A phenylalanine on a helix near the C-terminus, flanked by charged side chains, was the landmark of this site on a CARD domain-containing protein from Testudinoidea. The binder was a helical miniprotein of 93 residues. All structures and outcomes here came from prediction, and no affinity was measured.

Target sequence: FRHSLTILLNPAGSGGKGQQPEPSDSATGKEEEHFVDRYRVQLIERTTPVEPILDLLHGTVLDNEQYQTIRSGSTSQEKMRKLYQLMPSWNKKCKDQFYEALKAKNRFLIEDLEGN

Starting binder: SRAKRAKLLELQRDFIIAVRSQPDDLRETAARLGVDYDAFLAQIEAEHAAGRVSIATLRRQMEQFARIVTSHGGSLDYALRIVRRMLAELDAQ

Here is the predicted structure of the unmutated complex.
């Protein structure tokens, strides 16, 4: 899924140009709350370990400064709170990547929240 | 096979996460059943770090965890749900 963020990166490999498309979801339906927004409290409280998830987001969703700041949290809950402080600036693609990282690193928690 | 072993190691890792994530008062419940919870977790972690996994051993460990969770008088519905699913996945191997 890191490669699925090509639309957030300039095709020339430079992030400096205004060539990034604005994030777009389906324009046809009412906005549904993203899984990671809906389960914010449970994900902050129950996700551990957090660092493997951050590793998957590093270099795509998280720049290096953000990555290091979040890692500096002393508990999983503190790291998750720091991560969620960035959430208001994320588009759907970033939230999708976070969801996939959560599922890759704690499948049983994610599937339980989904009702499986 | 390598693929089956890799799947077992991933399930073992998921089980370690589940065991480590429990509230501290589960230790008291485990002790009443004759189980040192920290030693139980440490053994599984050591096996995983060494790349050692077997269906029979992992099943016994999951069943022991399920007994501890079932004996606990708290809100451990999540722990019971996931260990039952892990056992089902293990039995499918």
């Amino acid at each position: 899924f890191r490669h699925s963020l090509t639309i957030l990166l300039n095709p020339a490999g430079s992030g400096g140009k205004g060539q990034q498309p604005e994030p777009s979801d389906s324009a046809t339906g009412k906005e549904e709350e993203h899984f990671v927004d809906r389960y914010r409290v449970q994900l902050i409280e129950r996700t551990t370990p957090v660092e493997p998830i951050l590793d998957l987001l590093h270099g795509t969703v998280l720049d290096n400064e953000q990555y290091q700041t979040i890692r500096s949290g002393s508990t999983s809950q503190e790291k998750m709170r720091k991560l969620y402080q960035l959430m208001p600036s994320w588009n759907k693609k970033c939230k999708d990547q976070f969801y996939e990282a959560l599922k890759a690193k704690n499948r049983f928690l994610i599937e339980d929240l989904e009702g499986n | 096979s390598r693929a089956k072993r890799a799947k077992l190691l991933e399930l073992q890792r998921d089980f370690i996460i589940a065991v480590r994530s429990q509230p501290d008062d589960l230790r008291e419940t485990a002790a009443r059943l004759g189980v040192d919870y920290d030693a139980f977790l440490a053994q599984i972690e050591a096996e995983h770090a060494a790349g050692r996994v077997s269906i029979a051993t992992l099943r016994r460990q999951m069943e022991q965890f399920a007994r501890i969770v079932t004996s606990h008088g708290g809100s451990l519905d999540y722990a019971l749900r996931i260990v039952r699913r892990m056992l089902a996945e293990l039995d499918a191997q």

That phenylalanine, F108, lay against the binder's first and fourth helices, touching L11, D14, I82, R85, M86 and E89. Around it, binder D14 and E89 paired with target R107, R85 with target E111, and R81 with target D112. Each design was compared with the baseline, the best binder up to that point.

The first design combined D to E at position 14, Y to N at position 78 and E to M at position 89. D14 and E89 had bridged to target R107 and touched F108, while Y78 had rested on target L109 and D112 and hydrogen-bonded to the L109 backbone. Computed binding fell sharply, and no reliable pose emerged. Losing a salt bridge and an aromatic ring together may have been too much, though the effects could not be separated.

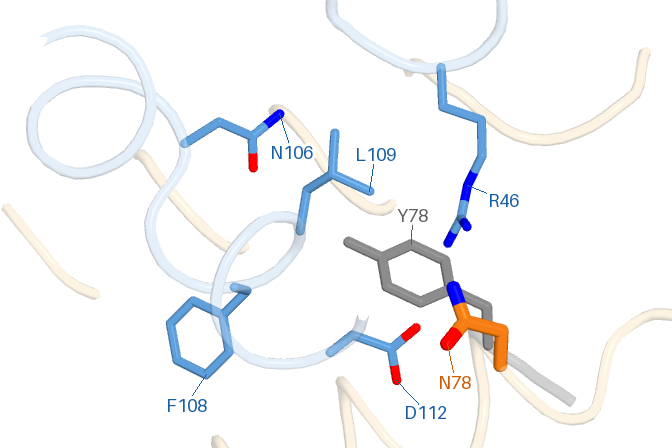
Y to N at position 78, overlaid on the baseline pose near target F108, L109 and D112, with the old side chain gray, the new one orange and target residues blue. Throughout, dashed lines are the polar contacts of just the one model drawn; the description keeps to bonds found in a majority of the models.

D to E at position 14 returned alongside I to Y at position 82 and M to E at position 86. All three original residues had touched target F108. The combination was computed to be strongly unfavorable, with no dependable placement of the binder. Extra bulk and charge plausibly disturbed the nonpolar surroundings of the ring.

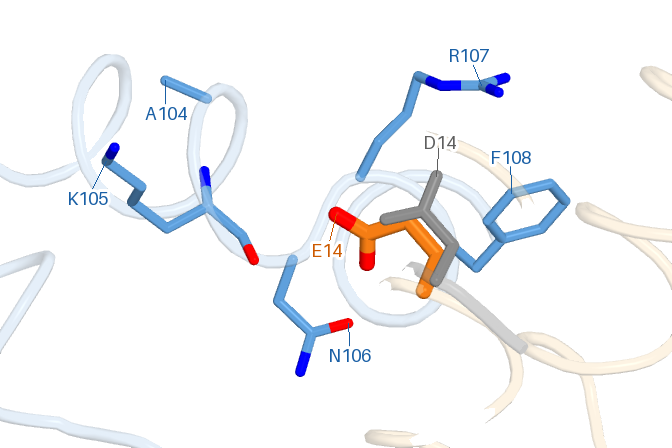
D to E at position 14, overlaid on the baseline pose beside target R107 and F108.

R to F at position 81 replaced the arginine that paired with target D112. Computed binding went far down, and the complex could not be modelled with confidence. A phenyl ring offers a carboxylate neither charge nor hydrogen bonds, which probably explained the loss.

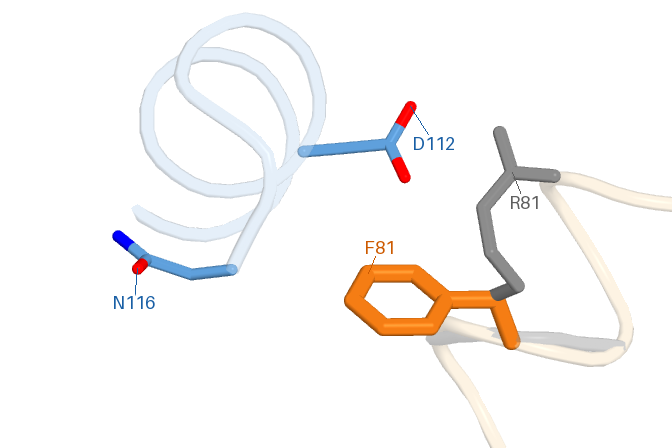
R to F at position 81, overlaid on the baseline pose near target D112 and N116.

S to D at position 21 changed a serine that only grazed target T48. This was computed to be unfavorable. The aspartate did settle against T48, but the binder shifted, and the contacts gave no clear cause for the decline.

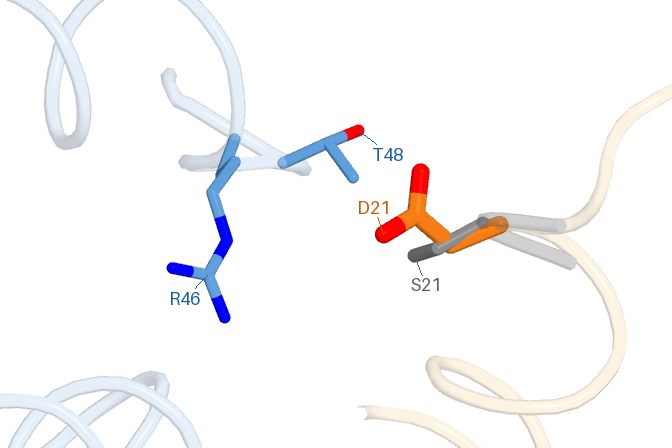
S to D at position 21, with target R46 and T48.

Next came A to Y at position 18, where the alanine had no consistent partner. Computed binding went up, and this became the baseline. The tyrosine lay against target F108, L109 and D112 and hydrogen-bonded to D112, apparently filling vacant space with a ring while satisfying an acid with its hydroxyl. Binder I17 also reached target N106, and S21 gained packing and a backbone hydrogen bond with target R46. Binder Y78 let go of L109, and R13 no longer sat near the like-charged target K105.

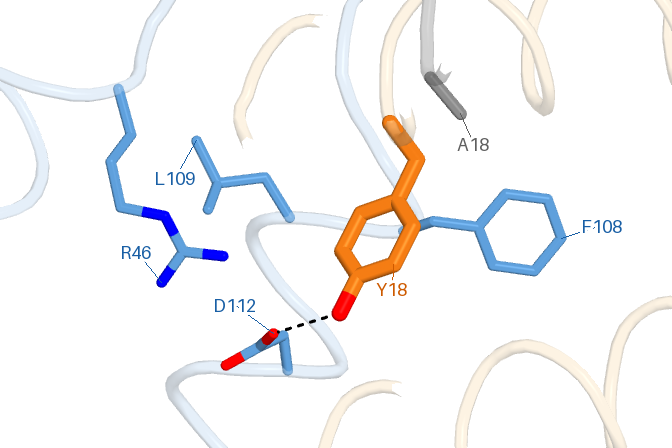
A to Y at position 18, with target R46, F108, L109 and D112.

Y to V at position 18 was then joined by S to E at position 21 and I to M at position 82. Y18 and S21 held the contacts just described, and I82 touched target F108, E111 and D112. Computed binding dropped steeply, leaving no trustworthy pose. Valine could supply neither the ring nor the hydroxyl, although the other substitutions may have contributed.

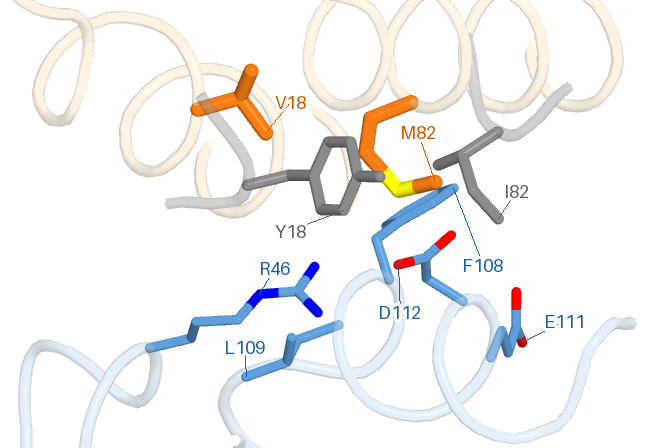
I to M at position 82 and Y to V at position 18, with target F108, L109, E111 and D112.

Another design brought together I to Q at position 17, R to W at position 20 and P to R at position 23. I17 had touched target P49 and N106, R20 had merely brushed T48, and P23 had no lasting contact. The set was computed to be favorable and was carried forward. Q17 stayed on P49 and hydrogen-bonded to the target K105 backbone, W20 spread across target E45, R46, T47, T48 and Q77, and R23 hydrogen-bonded to the E45 backbone. Binder Q22 gained a hydrogen bond to target D112, while Y78 left that residue and D24 came near the like-charged E45. The broader footprint was the likely benefit, shared in unknown proportions among the three.

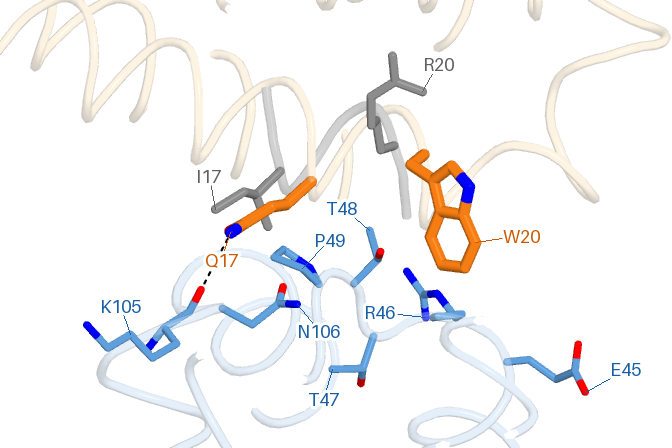
I to Q at position 17 and R to W at position 20, with target E45 through P49, K105 and N106.

D to Y at position 14, R to H at position 23 and I to R at position 82 followed. The old residues had supplied, respectively, a salt bridge to target R107, the bond to the E45 backbone and packing on F108. Computed binding was much lower, with no credible pose. Losing the bridge or putting a charge against F108 could each have been costly.

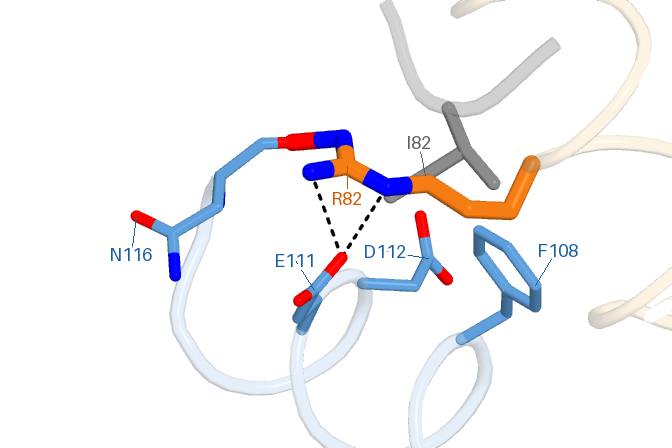
I to R at position 82, with target F108, E111 and D112.

The next design carried L to M at position 11, R to K at position 23 and Y to E at position 78. L11 had touched target F108, R23 had bonded to E45, and Y78 by now lay on target G115 and N116, hydrogen-bonded to the G115 backbone. These changes were computed to be highly unfavorable, and the binder's placement became uncertain. A glutamate near the target's acidic tail may have been repelled, but its effect was not isolated.

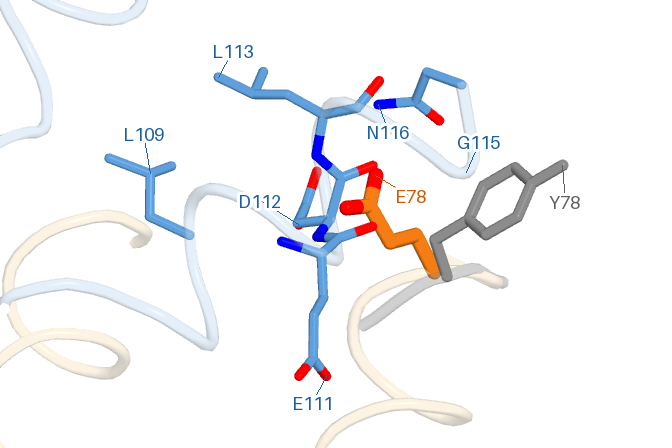
Y to E at position 78, overlaid on the baseline pose near target E111, D112, G115 and N116.

L to A at position 11, made alone, shortened a side chain resting on target F108. Computed binding plunged, and no convincing complex formed. A methyl group was presumably too small to cover that side of the ring.

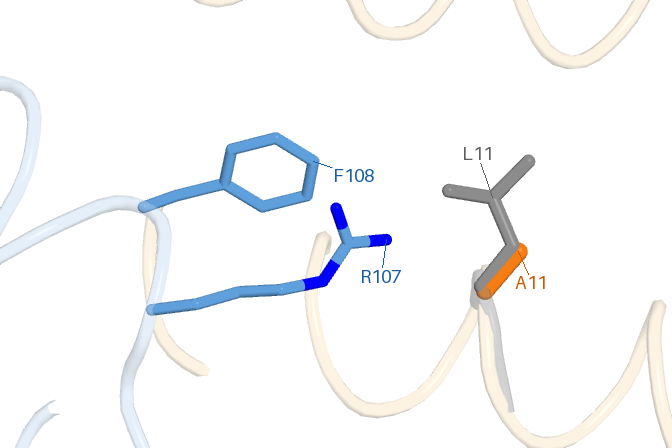
L to A at position 11, overlaid on the baseline pose beside target R107 and F108.

W to R at position 20 restored the original residue where the indole had covered target E45 through T48 and Q77. The reversal was computed to be very unfavorable and gave no reliable pose. This suggested that the baseline had come to depend on tryptophan's broad, flat face, which a flexible arginine could not replace.

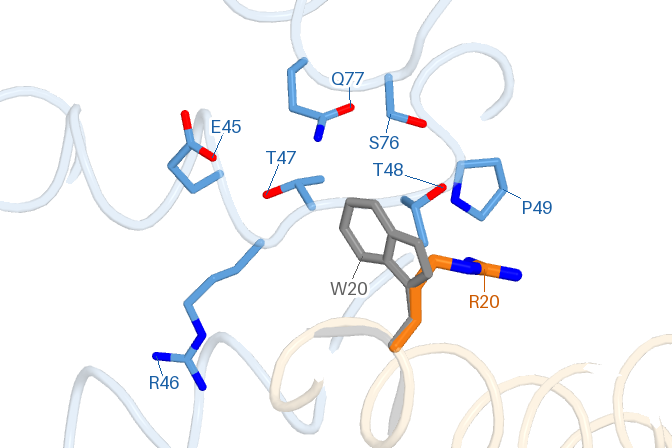
W to R at position 20, overlaid on the baseline pose near target E45 through T48 and Q77.

I to P at position 82 altered the residue lying against target F108, E111 and D112. Computed binding went down heavily, with no settled pose. Proline lacks the backbone amide hydrogen a helix needs, so it probably distorted the fourth helix as well as removing packing.

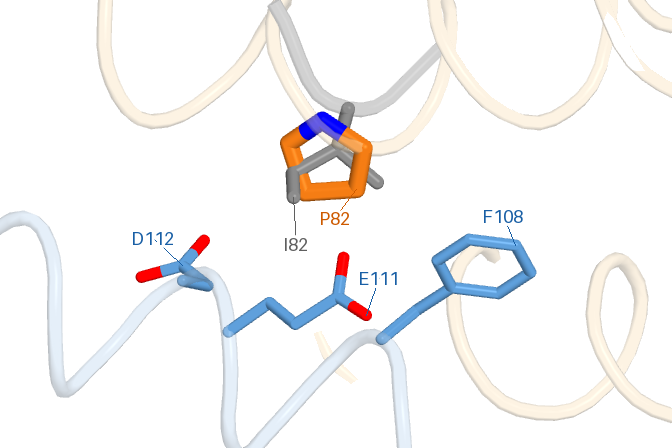
I to P at position 82, overlaid on the baseline pose beside target F108, E111 and D112.

I to L at position 16 came with Y to Q at position 18 and I to Y at position 82. I16 had no regular target contact, whereas Y18 and I82 both touched target F108 and D112. The design was computed to be markedly unfavorable and could not be placed confidently. Changing two neighbors of F108 at once seemed the likelier cause.

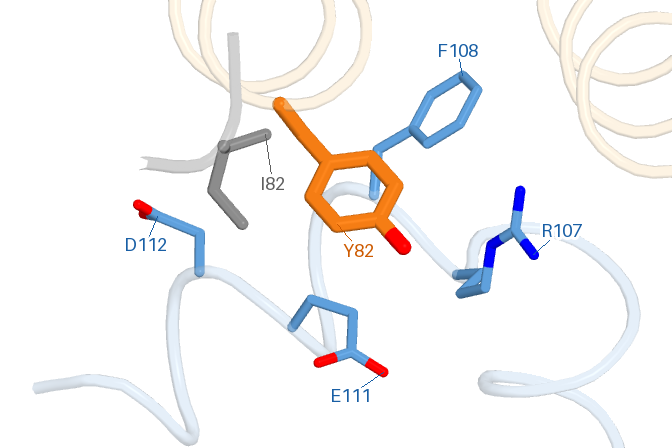
I to Y at position 82, with target R107, F108, E111 and D112.

Y to P at position 78 removed the ring that lay on target G115 and N116. Computed binding rose, giving a new baseline. The proline scarcely reached target D112, but binder R81 now packed on G115 and N116 and hydrogen-bonded to the N116 backbone. The gain therefore looked indirect, with the tyrosine perhaps making way for the arginine. Sitting earlier in the helix than position 82, this site may also have accepted proline more easily.

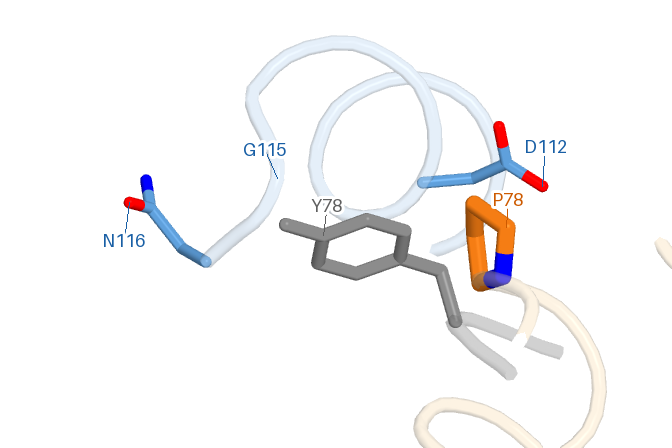
Y to P at position 78, with target D112, G115 and N116.

Y to W at position 18 enlarged the ring that touched target F108 and L109 and hydrogen-bonded to D112. Computed binding declined greatly. Tryptophan still met F108 and D112, but the hydrogen bond and the L109 contact were gone. Binder R81 lost target G115 and I82 lost E111, although Q17 gained a bond to the target T48 backbone. Tyrosine's particular shape and hydroxyl seemed to matter more than aromatic bulk.

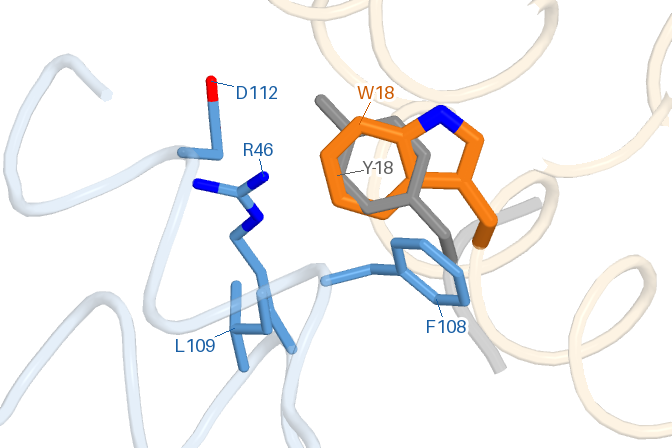
Y to W at position 18, with target R46, F108, L109 and D112.

R to E at position 23 reversed the charge of the residue bonded to the target E45 backbone. This was computed to be unfavorable. The glutamate touched target R2 instead, and binder W20 lost target Q77. A carboxylate cannot donate a hydrogen bond to a backbone carbonyl, which likely cost the link to E45.

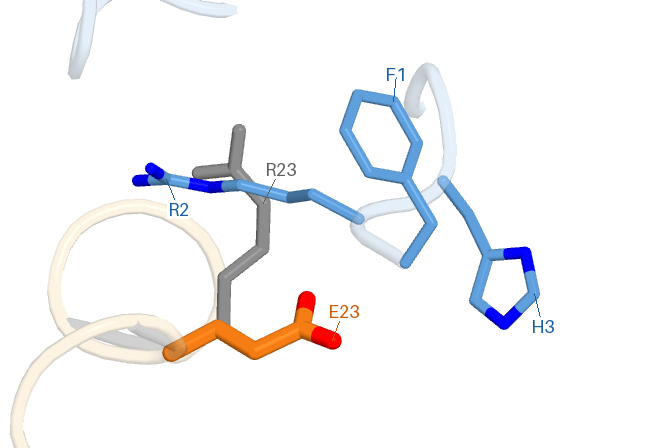
R to E at position 23, with the earlier binder overlaid on the new pose near target F1, R2 and H3.

R to I at position 23 replaced the same E45-bonded arginine with a branched hydrocarbon. Computed binding fell a long way, and no dependable pose remained. Isoleucine also lacks a side-chain donor, though the contacts did not explain why it fared worse than glutamate.

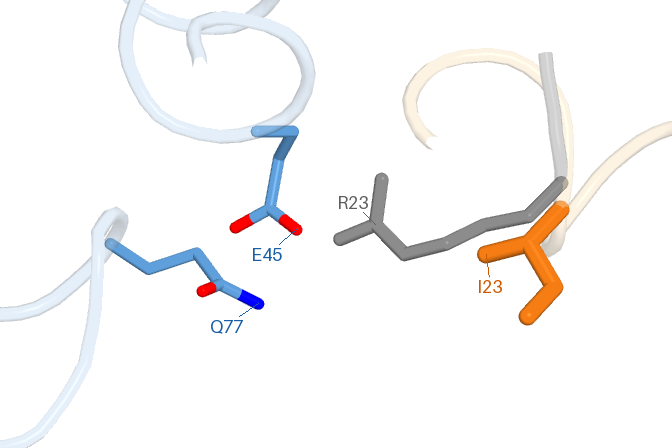
R to I at position 23, overlaid on the baseline pose near target E45 and Q77.

The best design overall was the one that introduced P78, retaining Q17, Y18, W20 and R23. Its computed binding was far above that of the start, and its interface was predicted with confidence.

Final binder: SRAKRAKLLELQRDFIQYVWSQRDDLRETAARLGVDYDAFLAQIEAEHAAGRVSIATLRRQMEQFARIVTSHGGSLDPALRIVRRMLAELDAQ

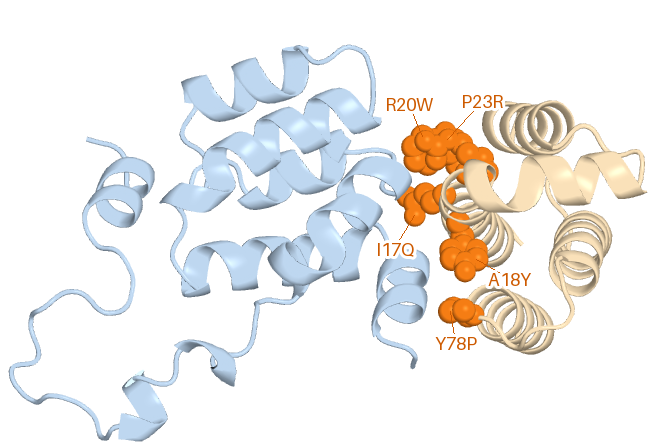
The final complex, with the target pale blue, the binder pale orange and side chains that differ from the start shown as orange spheres.

The predictions favored enclosing target F108 with nonpolar binder residues L11, I82 and M86, plus a tyrosine at position 18 that also hydrogen-bonded to target D112. They favored tryptophan at position 20 over target E45 through T48, with arginine at position 23 bonding to the E45 backbone. The best design also kept acids at positions 14 and 89 facing target R107, and arginines at positions 81 and 85 facing E111 and the tail, with a compact proline at position 78. Q17 and several of these retained residues were never tested alone, so their individual roles were less certain. The predictions argued against shrinking L11, enlarging Y18, giving up W20 or R23, or placing an acid at position 21, phenylalanine at position 81 or proline at position 82.